Nanobody variants against ribosomal protein bL21

An exposed phenylalanine on a β-strand marked this site on the target, the large ribosomal subunit protein bL21. Around its ring lay aliphatic, polar and acidic side chains from neighbouring strands and loops.

Target sequence: MFAVIKTGGKQYRVKENDVIFIELLEGKSGEPVFFNEVLMAGKGDDVETGKPDLKKVVEGTIVSQEKGPKLVIQKFRRRKNSKTRTGHRQLITKVRITAIKDA

Starting nanobody: EVQLVESGGGLVQPGRSLTLSCAASGFTVSDYVVGWYRQAPGKQRELVAAIYRSMIIYIDSVRGRFTISRDNAKNSIYLQMNSLRPEDTALYYCARVQTVSSDDGYRHYWGQGTQVTVSS

The two are predicted to dock like this:
């Protein structure tokens, strides 16, 4: 059984025990998280869409709060050869999908 | 403005019952995942029960003893706590539970908490 959820402008096809990385959520490792925008759910060839309301929720558990890929900005100046690097990493949340439930 | 106001906490003996109430304003409880968390001294806040549409969940330690309910007309949720044990002693919070697809910036909203103490 799978579901397609929408978060952060992206769609994720998930099943129980999958791990996904999403935009930062509040909470610590072990806290439940709920995905209530479920666009599609299916098992084998039987697929339901979110028209009308799909009446599903996807449950997950926060595994960790992590730093995403490092963005490096490198600047050069015409009169000086200087190298300026700033490291910036977006915070992201690692989530394990634990259940796809009727809501 | 989202507000959650808990009531019904108190001191009770083991084996007794309490009903917690939560009046919500600034949102419609039936449109969101809502529920109860608790925090014992020195411990992390943990989910106790949540309700969303027909979905109801409980943690294992309270299953069969606690019942969450929702009254949409009063925009309120409740926690019926039966067969209370000393380990249920905690500050109990009503919450609008963070959901990933929430338009409200992916955060929990908390009440002030109501103390439940189970002691001889």
């Amino acid at each position: 059984m799978f579901a397609v959820i929408k978060t952060g402008g992206k769609q994720y096809r998930v099943k129980e025990n999958d791990v996904i990385f999403i935009e930062l959520l509040e909470g610590k490792s072990g806290e439940p998280v709920f995905f209530n925008e479920v666009l599609m759910a299916g098992k084998g060839d039987d697929v339901e869409t979110g028209k009308p309301d799909l009446k599903k929720v996807v449950e997950g558990t926060i595994v960790s709060q992590e730093k995403g890929p490092k963005l490096v900005i490198q600047k050069f100046r015409r009169r000086k050869n200087s190298k300026t690097r700033t490291g910036h990493r977006q915070l992201i949340t690692k989530v394990r999908i634990t259940a796809i439930k009727d809501a | 403005e989202v507000q959650l106001v808990e009531s019904g906490g108190g001191l009770v003996q083991p084996g007794r019952s309490l009903t917690l109430s939560c009046a919500a304003s600034g949102f419609t409880v039936s449109d969101y995942v809502v529920g109860w968390y608790r925090q014992a001294p020195g411990k992390q806040r943990e989910l106790v029960a949540a309700i969303y549409r027909s979905m109801i969940i409980y943690i294992d330690s309270v299953r069969g003893r606690f019942t969450i309910s929702r009254d949409n007309a009063k925009n309120s949720i409740y926690l019926q706590m039966n067969s209370l044990r000393p380990e249920d002693t905690a500050l109990y919070y009503c919450a609008r539970v963070q959901t990933v697809s929430s338009d409200d910036g992916y955060r929990h909203y908390w009440g002030q908490g109501t103390q439940v103490t189970v002691s001889s």

Residues were numbered sequentially along each chain, not by an antibody convention. In the starting complex the phenylalanine, target F34, was surrounded by binder V33 from CDR1, M55 and I57 from CDR2, and V97 and T99 from CDR3. CDR2 also reached the target's C-terminal A103, while CDR3 lay against the target loop bearing L25 and E26.

All complexes were modelled, and the binding outcomes were predicted from them rather than measured. Each mutant was made from the best design so far and compared with it, and only edits that improved on it were kept.

1. With S54L in CDR2, predicted binding was unchanged. The serine had only grazed target D102 and A103, whereas the leucine rested against A103. A little more nonpolar contact at the very end of the target chain appeared to be worth little.

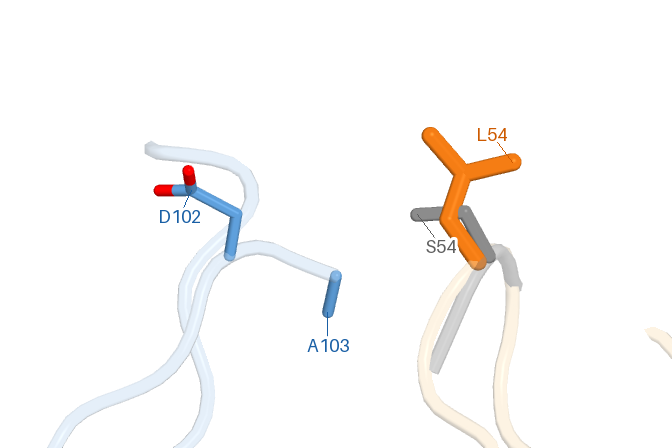
S54L beside target D102 and A103, with the old side chain in gray, the new one in orange and target residues in blue. Dashes in these pictures mark polar contacts in a single prediction; the text counts only contacts that most of the models share.

2. V33W in CDR1 lowered predicted affinity. The valine had sat against target F34, and the tryptophan mutant could not be placed with confidence. An indole was probably too large for a space shared with the other binder side chains around that ring.

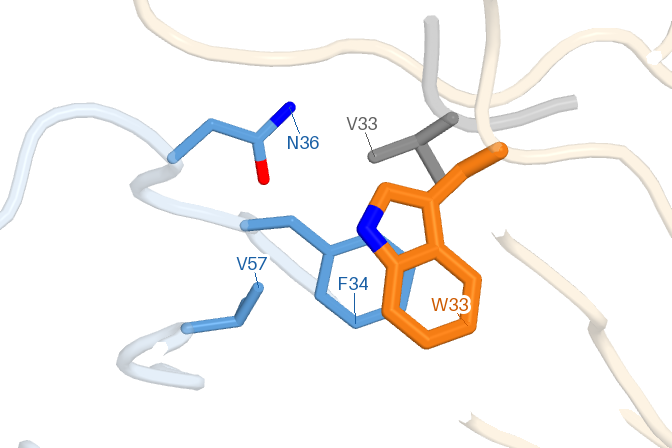
V33W with target F34, N36 and V57.

3. The CDR2 mutant R53T was a poorer predicted binder. The arginine had formed a salt bridge with target D53 and leaned on target A103. The mutant gave no reliable pose, but a short, neutral threonine could not have supplied the ion pair, which was a likely cause of the loss.

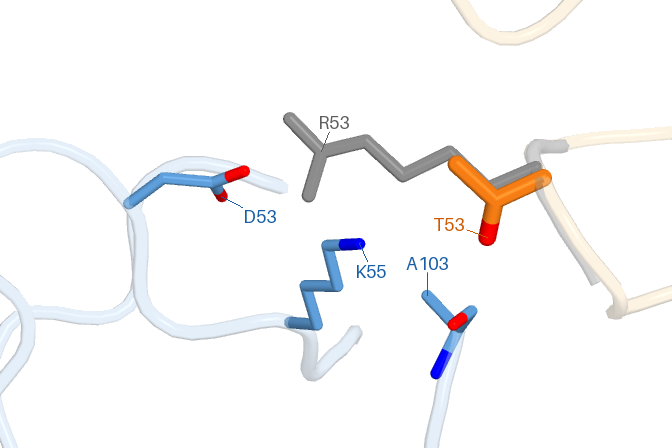
R53T with target D53, K55 and A103.

4. T99W in CDR3 was computed to be unfavorable. The threonine had fitted against target F34 and N36, and the arrangement with tryptophan remained uncertain. The loop seemed to pass too close to the target here to admit a bulky ring system.

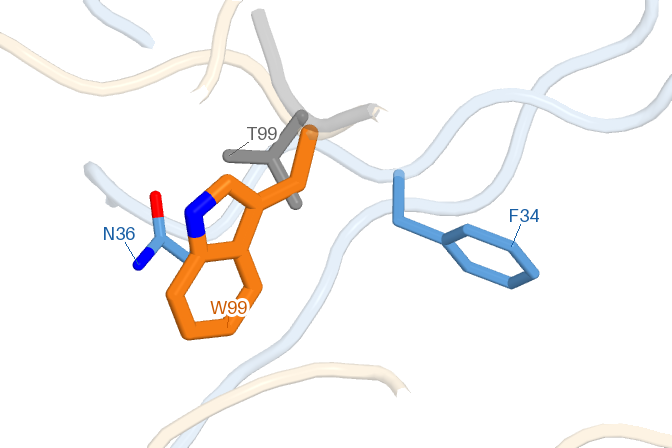
T99W near target F34 and N36.

5. M55I in CDR2 made predicted affinity fall sharply. The methionine had touched target F34, V57, K101 and A103, and no dependable geometry emerged for its replacement. Since both residues are hydrophobic, shape was the likelier issue: a flexible, unbranched chain can follow a surface that a β-branched one cannot.

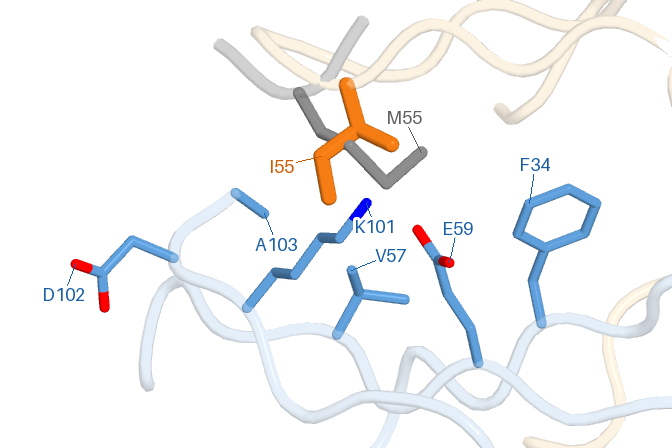
M55I among target F34, V57, K101 and A103.

6. Predicted binding was reduced by R53V in CDR2. The valine kept the contact with target A103 but gave up the salt bridge to target D53. Nearby, binder S54 gained a hydrogen bond to the A103 backbone, while binder M55 lost touch with that residue. The new bond apparently did not repay the loss of the charge pair.

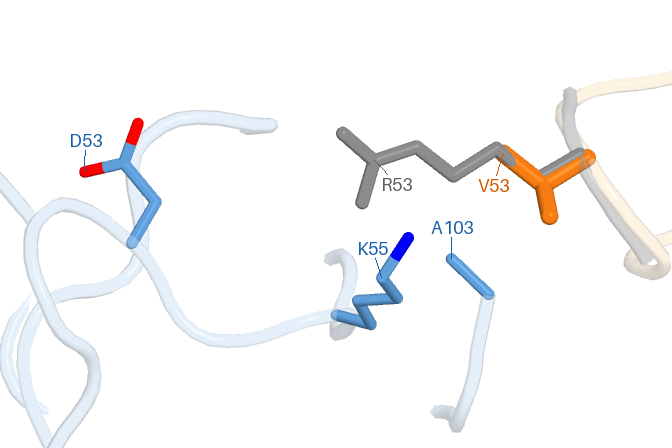
R53V with target D53, K55 and A103.

7. Y106G in CDR3 left predicted affinity about where it was. The tyrosine had lain against target L25, whereas the glycine only brushed target E26, and binder R107 lost its own contact with E26. Tolerance of so large a deletion suggested that the ring contributed little in this design.

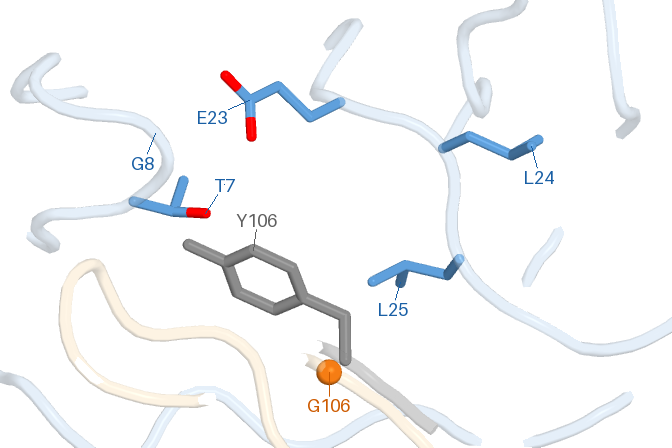
Y106G near target G8, L24 and L25.

8. R107P, also in CDR3, gave a much poorer predicted binder. The arginine had rested on target E26, and the proline mutant had no trustworthy pose. That contact had vanished harmlessly in the preceding mutant, so the backbone was the more plausible cause. Proline restricts main-chain rotation and removes an amide hydrogen, which may have distorted the loop.

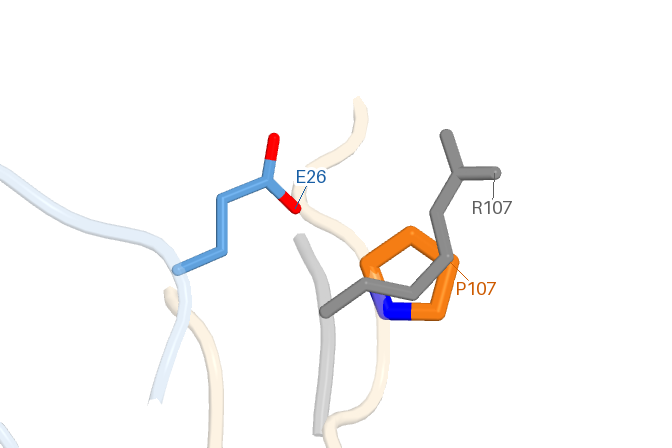
R107P beside target E26.

9. Predicted affinity rose with I57K in CDR2. The isoleucine had contacted only target F34; the lysine kept that contact, reached target P32 and formed a salt bridge with target E59. Binder A50 also met F34, and binder H108 replaced R107 against target E26. Lysine probably suited this spot because its methylenes could cover nonpolar surface while its amine reached the adjacent acid. The edit was carried forward.

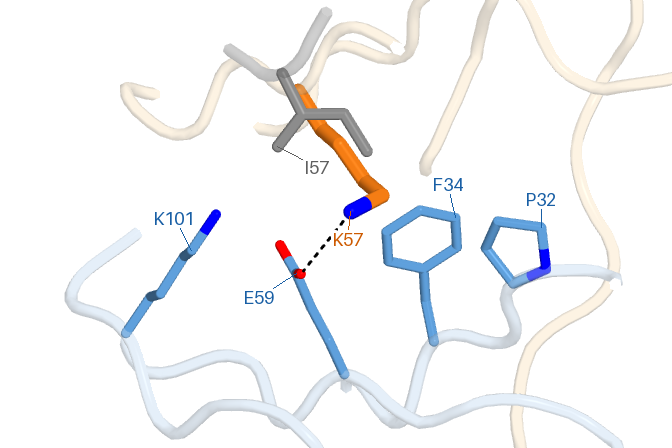
I57K with target P32, F34 and E59.

10. Y106L in CDR3 was computed to be neutral. In the design carrying K57, the tyrosine had touched target L25 and hydrogen-bonded to the backbone of target G8. The leucine merely skimmed target L25 and E26. As with glycine, the tyrosine's side-chain contacts appeared dispensable.

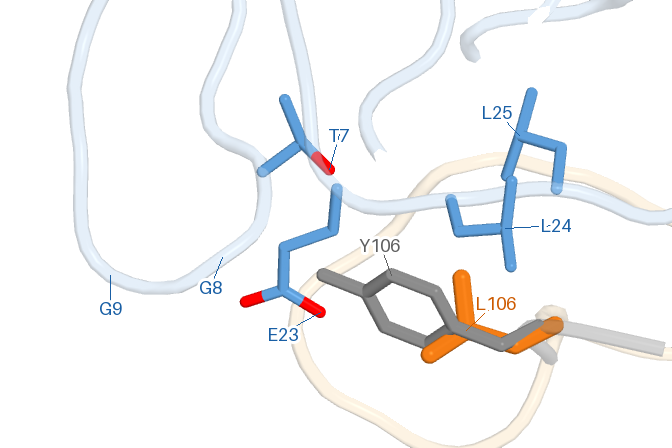
Y106L near target G8, L24 and L25.

11. The CDR1 mutant V33I was neither a better nor a poorer predicted binder. Isoleucine met target F34 as valine had, although binder Y106 drew away from target L25. The position seemed to have room for an extra carbon without rewarding it.

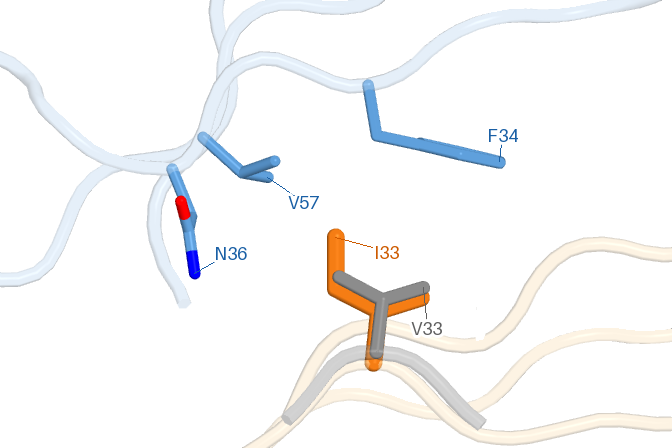
V33I with target F34, N36 and V57.

12. With R53M in CDR2, predicted affinity fell. The methionine lay along target K55 and A103 but could not pair with target D53. Once again, binder S54 gained a hydrogen bond to the A103 backbone and binder M55 lost its A103 contact. A long neutral side chain had now fared like the short ones, pointing to arginine's charge as the useful feature.

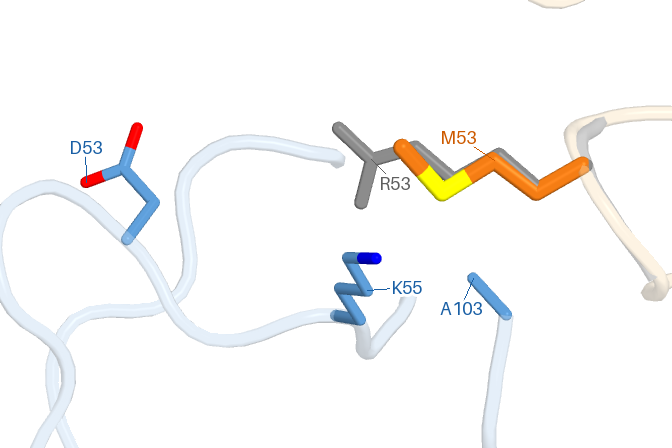
R53M with target D53, K55 and A103.

13. Y52T in CDR2 greatly reduced predicted binding. The tyrosine had spanned target N36, V57 and A103, and the mutant's placement was too uncertain to interpret. Threonine retained a hydroxyl but presumably lacked the reach and broad face needed to cover this patch.

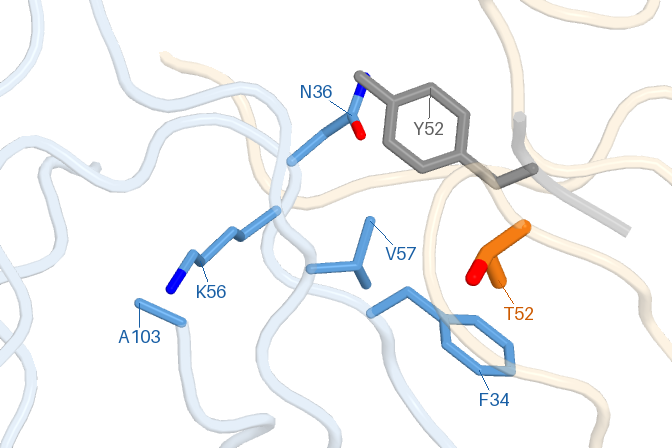
Y52T among target N36, V57 and A103.

14. Q98T in CDR3 greatly improved predicted binding. The glutamine had contacted target L25 and E26 and hydrogen-bonded to the E26 backbone, whereas the threonine kept only the L25 contact. Its neighbours changed partners as well. The backbones of binder T99 and S101 gained hydrogen bonds to target T7, and T99 met target F35; binder V97 left target F34, and binder V100 no longer fitted closely against T7 and F35. The benefit probably came from this reseating of the loop, perhaps encouraged by threonine's β-branch. This mutant became the best design so far.

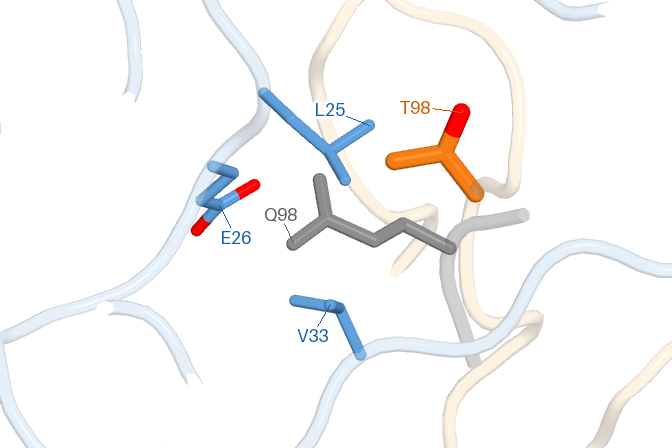
Q98T beside target L25 and E26.

15. V100G in CDR3 was computed to be favorable. In the reseated loop, the valine had made only glancing contact with target T7, G8, L24 and L25. The glycine formed a main-chain hydrogen bond with the backbone of G8. Binder S101 traded target T7, I22 and E23 for target E37, to which binder S102 hydrogen-bonded through both backbone and side chain. Glycine's small size and flexibility may have allowed the closer approach of the main chains. The edit was kept.

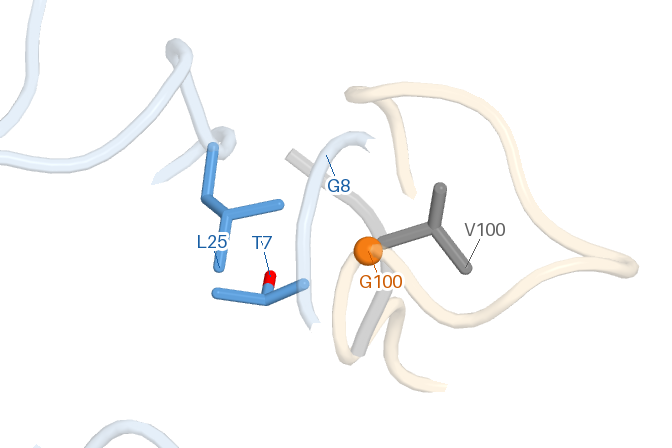
V100G with target T7, G8 and L25.

16. Predicted affinity held steady with V33L in CDR1. The leucine preserved the contact with target F34, while binder M55 regained target A103 and framework L47 lost a backbone hydrogen bond to target E31. Aliphatic residues of moderate size appeared interchangeable here.

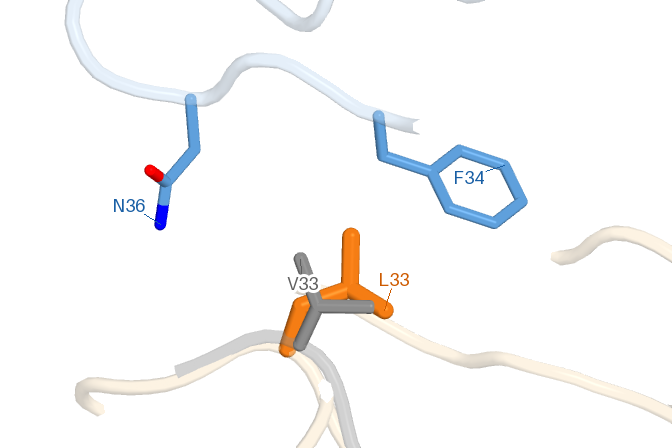
V33L near target F34 and N36.

17. T99S in CDR3 produced a poorer predicted binder. The serine still touched target F35 and N36 and kept the hydrogen bond to N36. It lost the contact with target F34 and the backbone hydrogen bond to target T7, and binder W110 no longer rested on target E26. Together with the tryptophan mutant, this suggested a closely sized niche in which threonine's methyl group helped seat the loop.

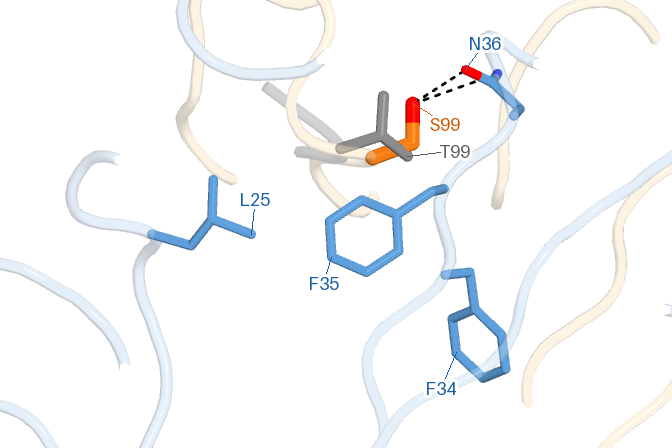
T99S with target F34, F35 and N36.

18. Y52R in CDR2 was computed to be strongly unfavorable. Of the tyrosine's partners, target N36, V57 and A103, the arginine retained only V57. Binder S102 also lost its hydrogen bonds to target E37, and binder W110 its close fit against target E26. Neither a short nor a long polar side chain had replaced tyrosine, which implied that the aromatic ring mattered.

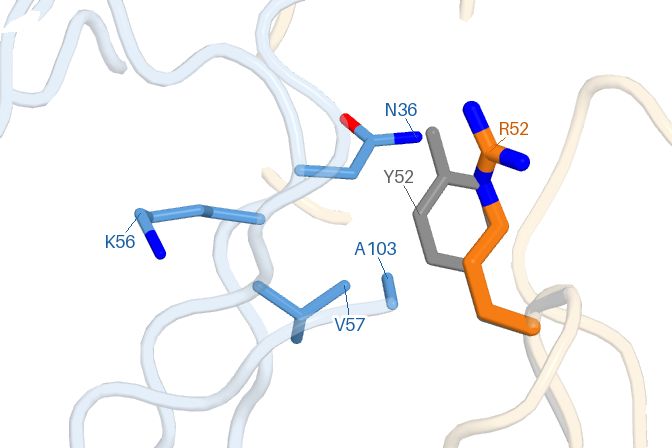
Y52R among target N36, V57 and A103.

19. G105F in CDR3 left predicted binding essentially unchanged. The glycine had scarcely reached target L25, and the phenylalanine found no consistent partner, although binder T98 gained contact with L25. The added ring probably lay outside the interface.

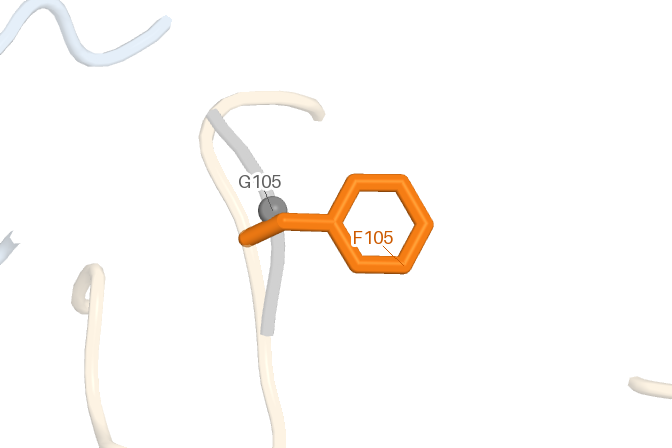
G105F, with no target residue close enough to be drawn.

The best design overall was I57K/Q98T/V100G, a far better predicted binder than the starting nanobody, and its interface was modelled with confidence.

Final nanobody: EVQLVESGGGLVQPGRSLTLSCAASGFTVSDYVVGWYRQAPGKQRELVAAIYRSMIKYIDSVRGRFTISRDNAKNSIYLQMNSLRPEDTALYYCARVTTGSSDDGYRHYWGQGTQVTVSS

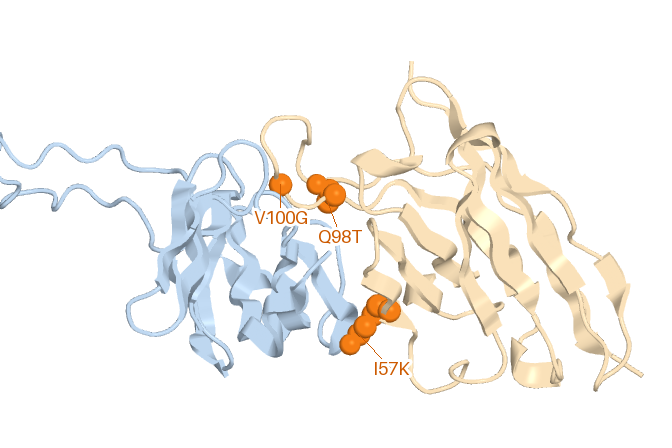
The whole final complex, with the target in pale blue, the binder in pale orange and the positions of I57K/Q98T/V100G as orange spheres.

For this target, the predictions favored a closely fitted nonpolar collar around F34, with positive charges placed opposite nearby acids. On the binder, the collar included a modest aliphatic residue at 33 (valine, isoleucine or leucine), flexible methionine at 55 and threonine at 99, along with L47 and A50, which were not varied. Binder Y52 supplied an aromatic face for target N36, V57 and A103, while binder R53 and K57 paired with target D53 and E59, respectively. In CDR3, threonine at 98 followed by glycine at 100 was preferred, apparently letting the loop's backbone hydrogen-bond to target T7, G8 and E37. The side chains tried at binder 105 and 106 made little difference. The edits to avoid, as computed, were tryptophan at 33 or 99, serine at 99, β-branched isoleucine at 55, proline at 107, and removal of the ring at 52 or the positive charge at 53.